User: How does a binder cover a surface where greasy side chains lie among histidines, charged groups and exposed backbone? My target is the ascorbate-specific PTS system EIIA component from Actinomycetota.

Target sequence: MADAGNAVVIDAVTGVPAGDWRAAITESCRPLLDAGAVTDRYPARCVELIEEHGPYVVLAPGLALAHARPEDGVKQLCLASATLAEPVEFGHADNDPVDLVLAFGSPDDAQHLGLLQALAEHLLTGLADTLRQSTDREQAIRALERVAHSVEQDAGDGT

Starting minibinder: QSKTEKQAEYFLDYLVDISKPALERGEVDLESAEKFFRVVGKIFFKASEYEDLLEEFKRRLEE

The two are predicted to dock like this:
Amino acid sequence: MADAGNAVVIDAVTGVPAGDWRAAITESCRPLLDAGAVTDRYPARCVELIEEHGPYVVLAPGLALAHARPEDGVKQLCLASATLAEPVEFGHADNDPVDLVLAFGSPDDAQHLGLLQALAEHLLTGLADTLRQSTDREQAIRALERVAHSVEQDAGDGT
Amino acid sequence: QSKTEKQAEYFLDYLVDISKPALERGEVDLESAEKFFRVVGKIFFKASEYEDLLEEFKRRLEE
Repeated sequence: MADAGNAVVIDAVTGVPAGDWRAAITESCRPLLDAGAVTDRYPARCVELIEEHGPYVVLAPGLALAHARPEDGVKQLCLASATLAEPVEFGHADNDPVDLVLAFGSPDDAQHLGLLQALAEHLLTGLADTLRQSTDREQAIRALERVAHSVEQDAGDGT
Repeated sequence: QSKTEKQAEYFLDYLVDISKPALERGEVDLESAEKFFRVVGKIFFKASEYEDLLEEFKRRLEE
């Protein structure tokens, strides 16, 4: 097992109640907050950026990607999924309502690039549908672990 | 400037903000940053904007 400083903190939660998009973002980050991977600043910053720039995080029908920047309170490389109990309107013209929120973060820029690239590759090849179809937390975590594993392989490829 | 154009400009700024420091520190090279943009841009941007945004991304990384 790799050292704790390089491990990706992963969690998945389902049936998440959220009354609006702010709650959806905050609750999607909560497993990472509870694990110590991020501080309270991170979900707050995610909300602030959406307030400032609109619902840019809604990338595809029903899918939001909660993120901010490495300096916004990220302690460890992390990735979580939250499947919402009821779909939530974010105000996106094309992709609302949202039923799945992914949250991710990295404490440094290079790892941030790597994780985001790996996540995008998996989203382009069906990750969101896999997460929606997962029947329990462990199945969802295994799907997210495949994203994290592809980052580790890419990071080792530069020799 | 429409809401869609404003969101695309924010994403471009975001991608530059995380890429440029890593490039400057030698942690990634330009080829890797371009690959990063090409993969991630497929989820952030419309196809019609893609080539112009890629050229602007490269320009900003090079100063």

Advisor: It has to bury the nonpolar parts without stranding polar groups away from water. Every structure and outcome here is a computed view of the interface, not a laboratory measurement. The binder's first helix runs past target Y56, H67, R69 and H112, while its second lies along the target helix from L113 to L124.

User: Taking that binder as the working design, should E27M be considered a downgrade?

Advisor: Yes, a predicted downgrade. Glutamate and methionine both rest against target A110 from this binder loop, so the contacts don't explain the loss.

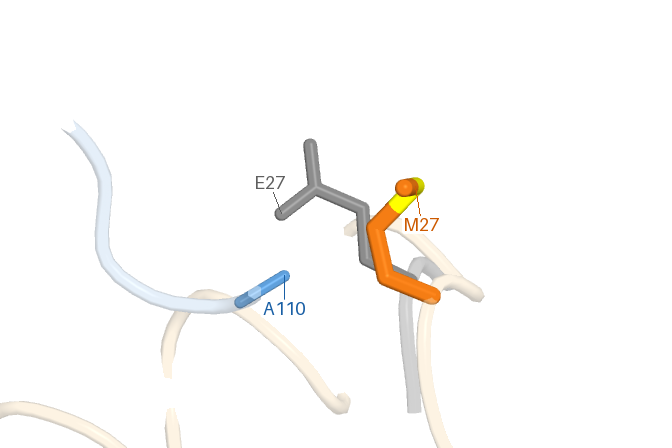
Binder swap E27M beside target A110, with the old side chain gray, the new one orange and the target blue. The close-ups each come from a single predicted structure, whose polar contacts are dashed; only those that persist from model to model count as bonds in the text.

User: Good or bad for predicted binding: F11Y/L15Y/I18M/K35E?

Advisor: Very bad, in the model. In the first helix, Y11 hydrogen-bonds to the target's Y56 backbone but leaves L59, Y15 settles against target L116, and M18 spreads to target R69, P70 and L113. E35, like the lysine, only grazes target Q117. Binder Y14 loses target L116, which may reflect crowding, though no single swap can be blamed.

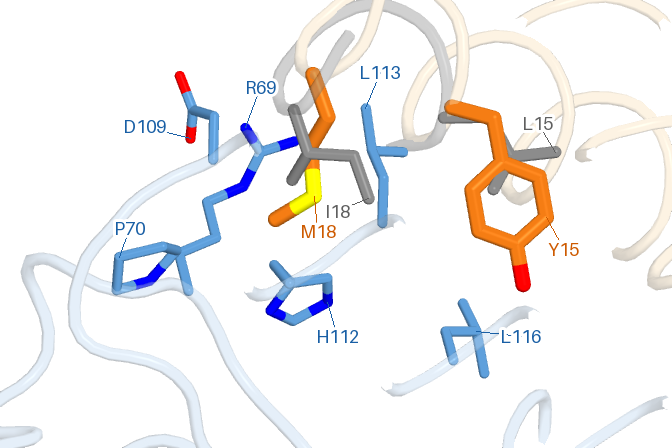
I18M and L15Y with target R69, P70, H112, L113 and L116.

User: Is Y14L worth synthesizing if my goal is a predicted gain in affinity?

Advisor: No, it is predicted to bind more weakly. The first-helix tyrosine touches target H67, R69 and L116 and hydrogen-bonds to H112. Leucine keeps only H67, presumably because it lacks the ring's reach and the hydroxyl.

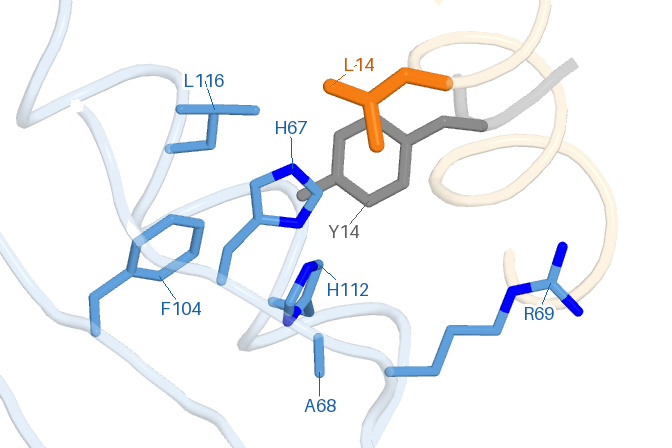
Y14L among target H67, R69, H112 and L116.

User: Suppose someone swaps in Y10L. Would that be an upgrade?

Advisor: Yes, a predicted upgrade, and L10 enters the working design. This first-helix position keeps target H53 and Y56 but gives up L49 and a hydrogen bond to R69. Meanwhile, binder Q7 gains a hydrogen bond to the target's H53 backbone, and binder F11 shifts from target Y56 to H67. The smaller side chain may let its neighbors settle differently.

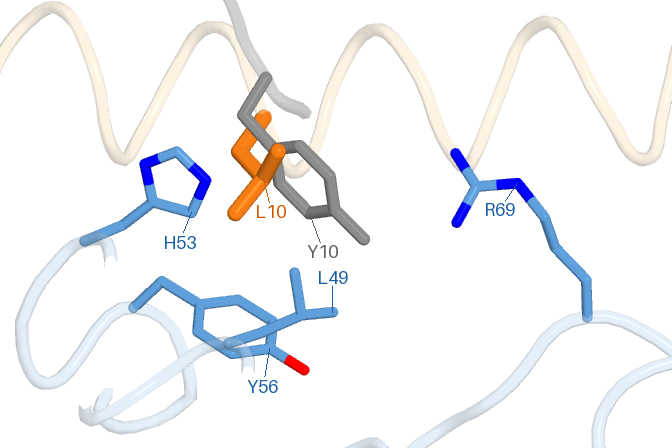
Y10L with target L49, H53, Y56 and R69.

User: Is K6R bad news for expected binding?

Advisor: No, it is modelled as neither good nor bad. Neither side chain holds a steady target contact from this spot early in the first helix, and K6 stays.

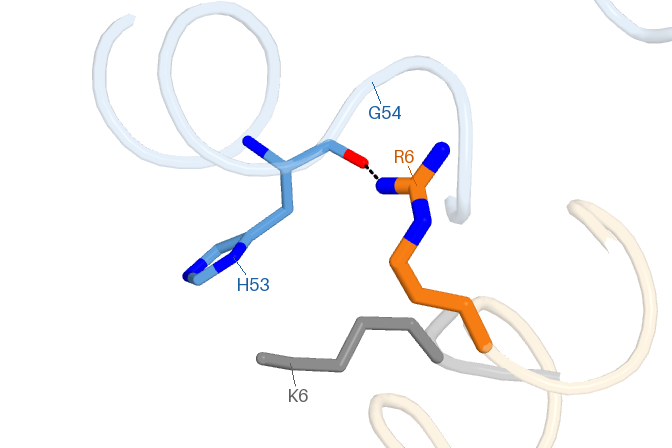
K6R near target H53 and G54.

User: Would L10M/I18V/P21E/F44Y be a step down from the working design?

Advisor: Yes, a large predicted step down. M10 and V18 keep their predecessors' partners, but E21 puts a negative charge beside target D109. In the second helix, Y44 trades target L65 and L123 for packing and a backbone hydrogen bond at Y56. Binder Q7 also loses its hydrogen bond. Charge repulsion and a hydroxyl among leucines are both plausible costs.

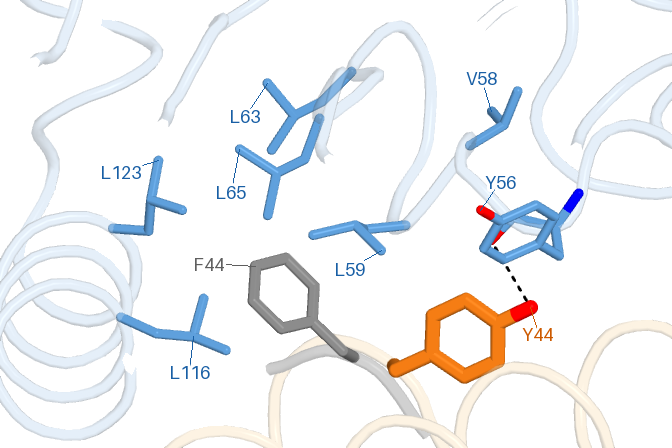
F44Y with target Y56, L59, L65 and L123.

User: Is D17E/S19D/R25K/F44Y good or bad?

Advisor: Very bad in the prediction, which cannot place the binder with confidence, so the new contacts are unknown. Beforehand, D17 and R25 form salt bridges with target R69 and D109, S19 skims target L113, and F44 sits among target leucines. Preserving both bridging charges is apparently not enough in this combination.

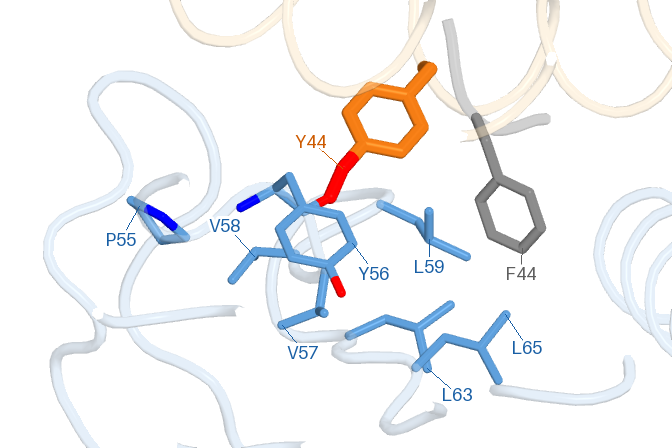
F44Y near target Y56, V58, L59 and L65.

User: Would I18R/A22S/K42Y/K46R be worth making?

Advisor: No, it is expected to bind far worse, and no reliable bound arrangement emerges. In the working design, I18 lies against target H112 and L113, A22 brushes D109 and A110, K42 covers L124, and K46 pairs with D94. A charge at the nonpolar I18 contact could be costly, but this trial doesn't isolate it.

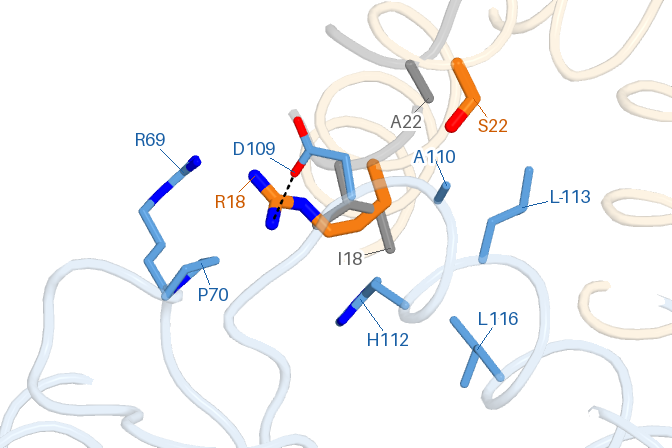
I18R and A22S with target D109, A110, H112 and L113.

User: Say Q7I/L10Y/F11R/P21A goes in. Is that an upgrade?

Advisor: Yes, a computed upgrade, and all these first-helix swaps carry forward. I7 keeps target P55 and Y56 while dropping glutamine's hydrogen bond, Y10 regains target L49, and A21 stays against target D109. R11 exchanges phenylalanine's packing on target L59, L65 and H67 for hydrogen bonds to the Y56 and V58 backbone. Arginine suits exposed carbonyls, but the credit belongs to the set, so restoring tyrosine isn't shown to help by itself.

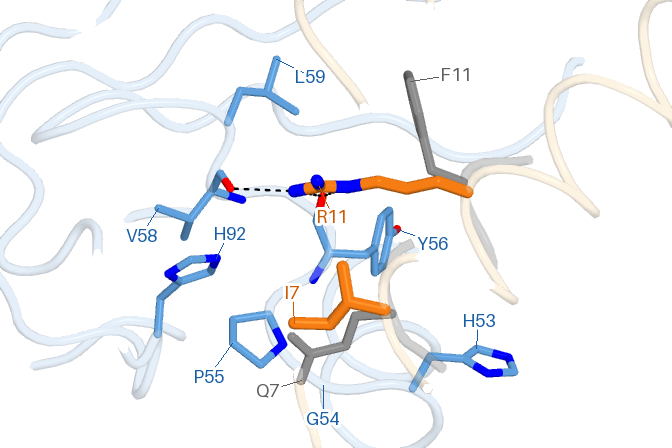
Q7I and F11R with target P55, Y56, V58 and L59.

User: Does K6R/E27K/F36I/E49A spell bad news?

Advisor: No, predicted binding hardly moves. R6 hydrogen-bonds to the target's E52 backbone, and K27 removes a like-charge encounter with target D108. In the second helix, I36 keeps target L113 but trades L116 for Q117. Binder position 49, in the third helix, has no steady contact either way. None of these swaps is kept.

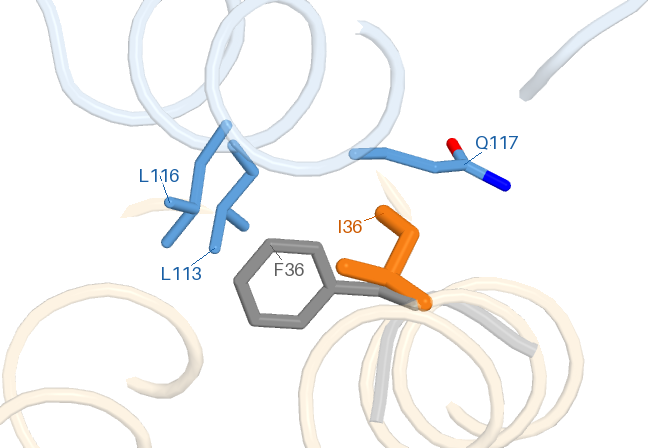
F36I beside target L113, L116 and Q117.

User: Should E27K alone count as a downgrade?

Advisor: No, essentially a lateral move in the model, so E27 stays. Lysine turns the repulsion with target D108 into a salt bridge, while binder Y14 loses its packing against target H112. The effects may cancel, or water may screen the loop's charge pair.

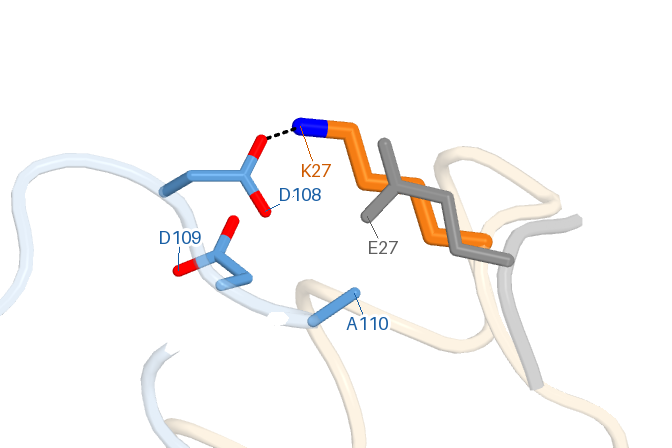
E27K with target D108, D109 and A110.

User: Good or bad: Y14Q/D17G/S19E/A22N?

Advisor: Bad, by a wide predicted margin. Q14 touches target Y56 and hydrogen-bonds to H67, but abandons R69, H112 and L116. G17 loses the salt bridge to target R69, and glycine tends to loosen helices. E19 against target L113 and N22's hydrogen bond to the D109 backbone apparently don't compensate.

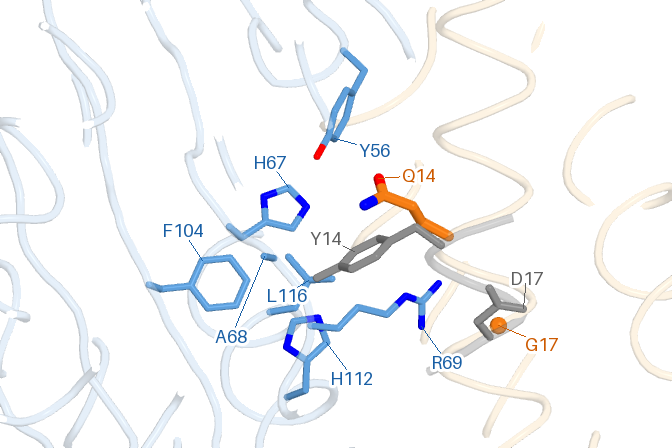
Y14Q and D17G with target Y56, H67, R69, H112 and L116.

User: Judging by computed affinity, is K6R/F36I/V39A/I43V worth synthesizing?

Advisor: Probably not; predicted binding looks unchanged. R6 only skirts the target. In the second helix, I36 again trades target L116 for Q117, A39 keeps E121 but loses Q117 and A120, and V43 retains L59, A120 and L124. This face seems to tolerate smaller nonpolar side chains, but the working design stands.

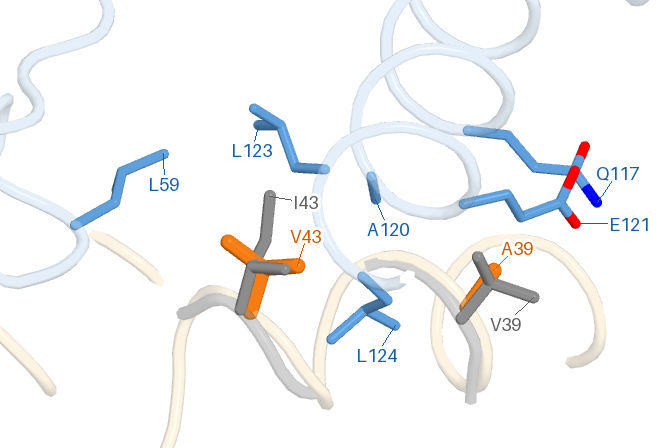
I43V and V39A with target L59, A120, E121 and L124.

User: Suppose the swaps are I7L/R11N/K35F/V39P. An upgrade?

Advisor: No, more of a wash by prediction, and none is kept. L7 still covers target P55 and Y56, and N11 keeps the backbone hydrogen bond to target Y56, though not V58. F35 remains marginal, and P39 holds target A120 and E121. Binder F44 picks up target L65, H67 and L116, perhaps offsetting the losses.

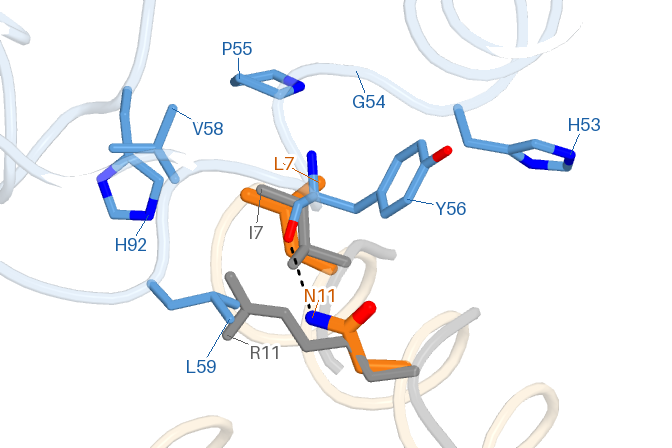
I7L and R11N with target G54, P55, Y56 and V58.

User: Is I7Q/R11I/Y14N/D17W bad news for the binder?

Advisor: Yes, very bad news for expected binding. Q7 keeps the same neighbors, but I11 cannot make arginine's hydrogen bonds. N14 is left with a hydrogen bond to target R69, and W17 lies against target R69 and P70 without a salt bridge. Binder R25 also loses its bridge to target D109. These polar losses plausibly add up.

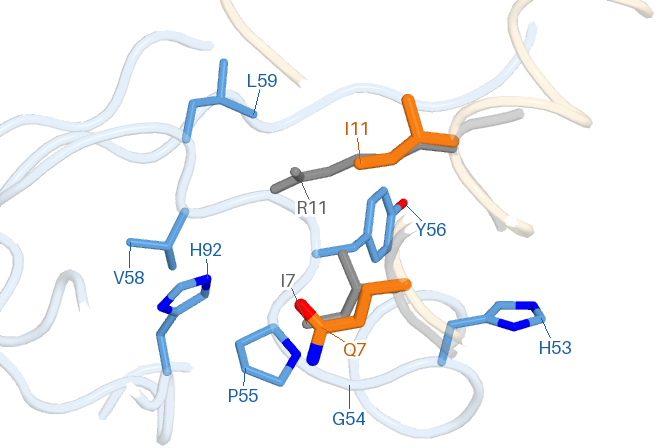
I7Q and R11I with target P55, Y56 and V58.

User: Would you call I7T a downgrade?

Advisor: Yes, a computed downgrade. Threonine still touches target P55 and Y56 and adds G54, but binder R11 loses its hydrogen bond to the target's V58 backbone. A smaller, more polar side chain may cover this loop less well and leave the arginine less well placed.

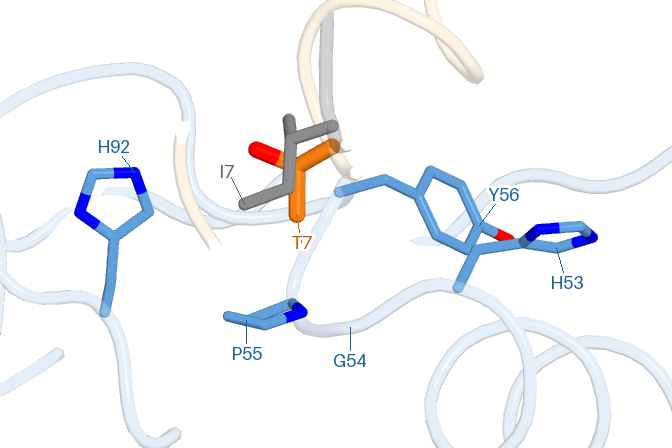
I7T with target G54, P55 and Y56.

User: Which design comes out best overall?

Advisor: The one carrying Q7I/F11R/P21A relative to the start, with Y10 restored. It is predicted to bind better than the starting design, with a confidently modelled interface.

Final sequence: QSKTEKIAEYRLDYLVDISKAALERGEVDLESAEKFFRVVGKIFFKASEYEDLLEEFKRRLEE

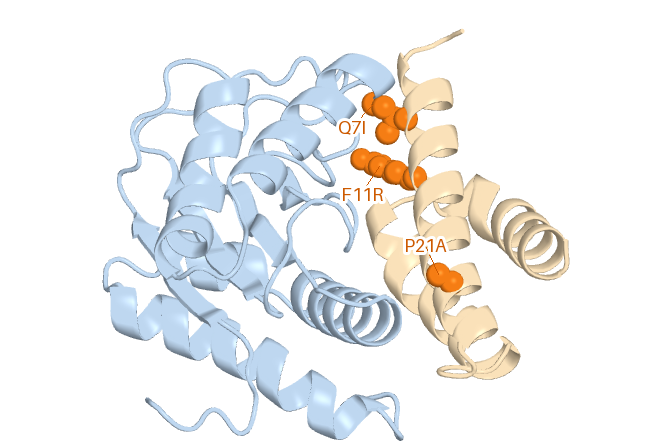
The final complex, with the target pale blue, the binder pale orange and side chains that differ from the start as orange spheres.

User: So what does this target want from a binder?

Advisor: Along the first helix, the predictions favor isoleucine over threonine at 7, against target P55 and Y56, and tyrosine at 14, spanning target H67, R69, H112 and L116. Single swaps support both. Position 10 accommodates leucine or tyrosine, with leucine ahead in the only direct comparison. Grouped swaps suggest a hydrogen-bond donor such as arginine at 11 for the target backbone, aspartate at 17 for target R69, isoleucine at 18 for target H112 and L113, and arginine at 25 for target D109.

On the second helix, they favor nonpolar side chains at 36, 39, 40, 43 and 44, facing target L59 and the L113 to L124 stretch, with some freedom in size. They argue against shrinking Y14 or placing methionine at 27 and, less certainly, against arginine at 18, an acid at 19 or 21, and tyrosine at 44. Extra polar contacts from binder positions 6 and 27 bring no predicted gain.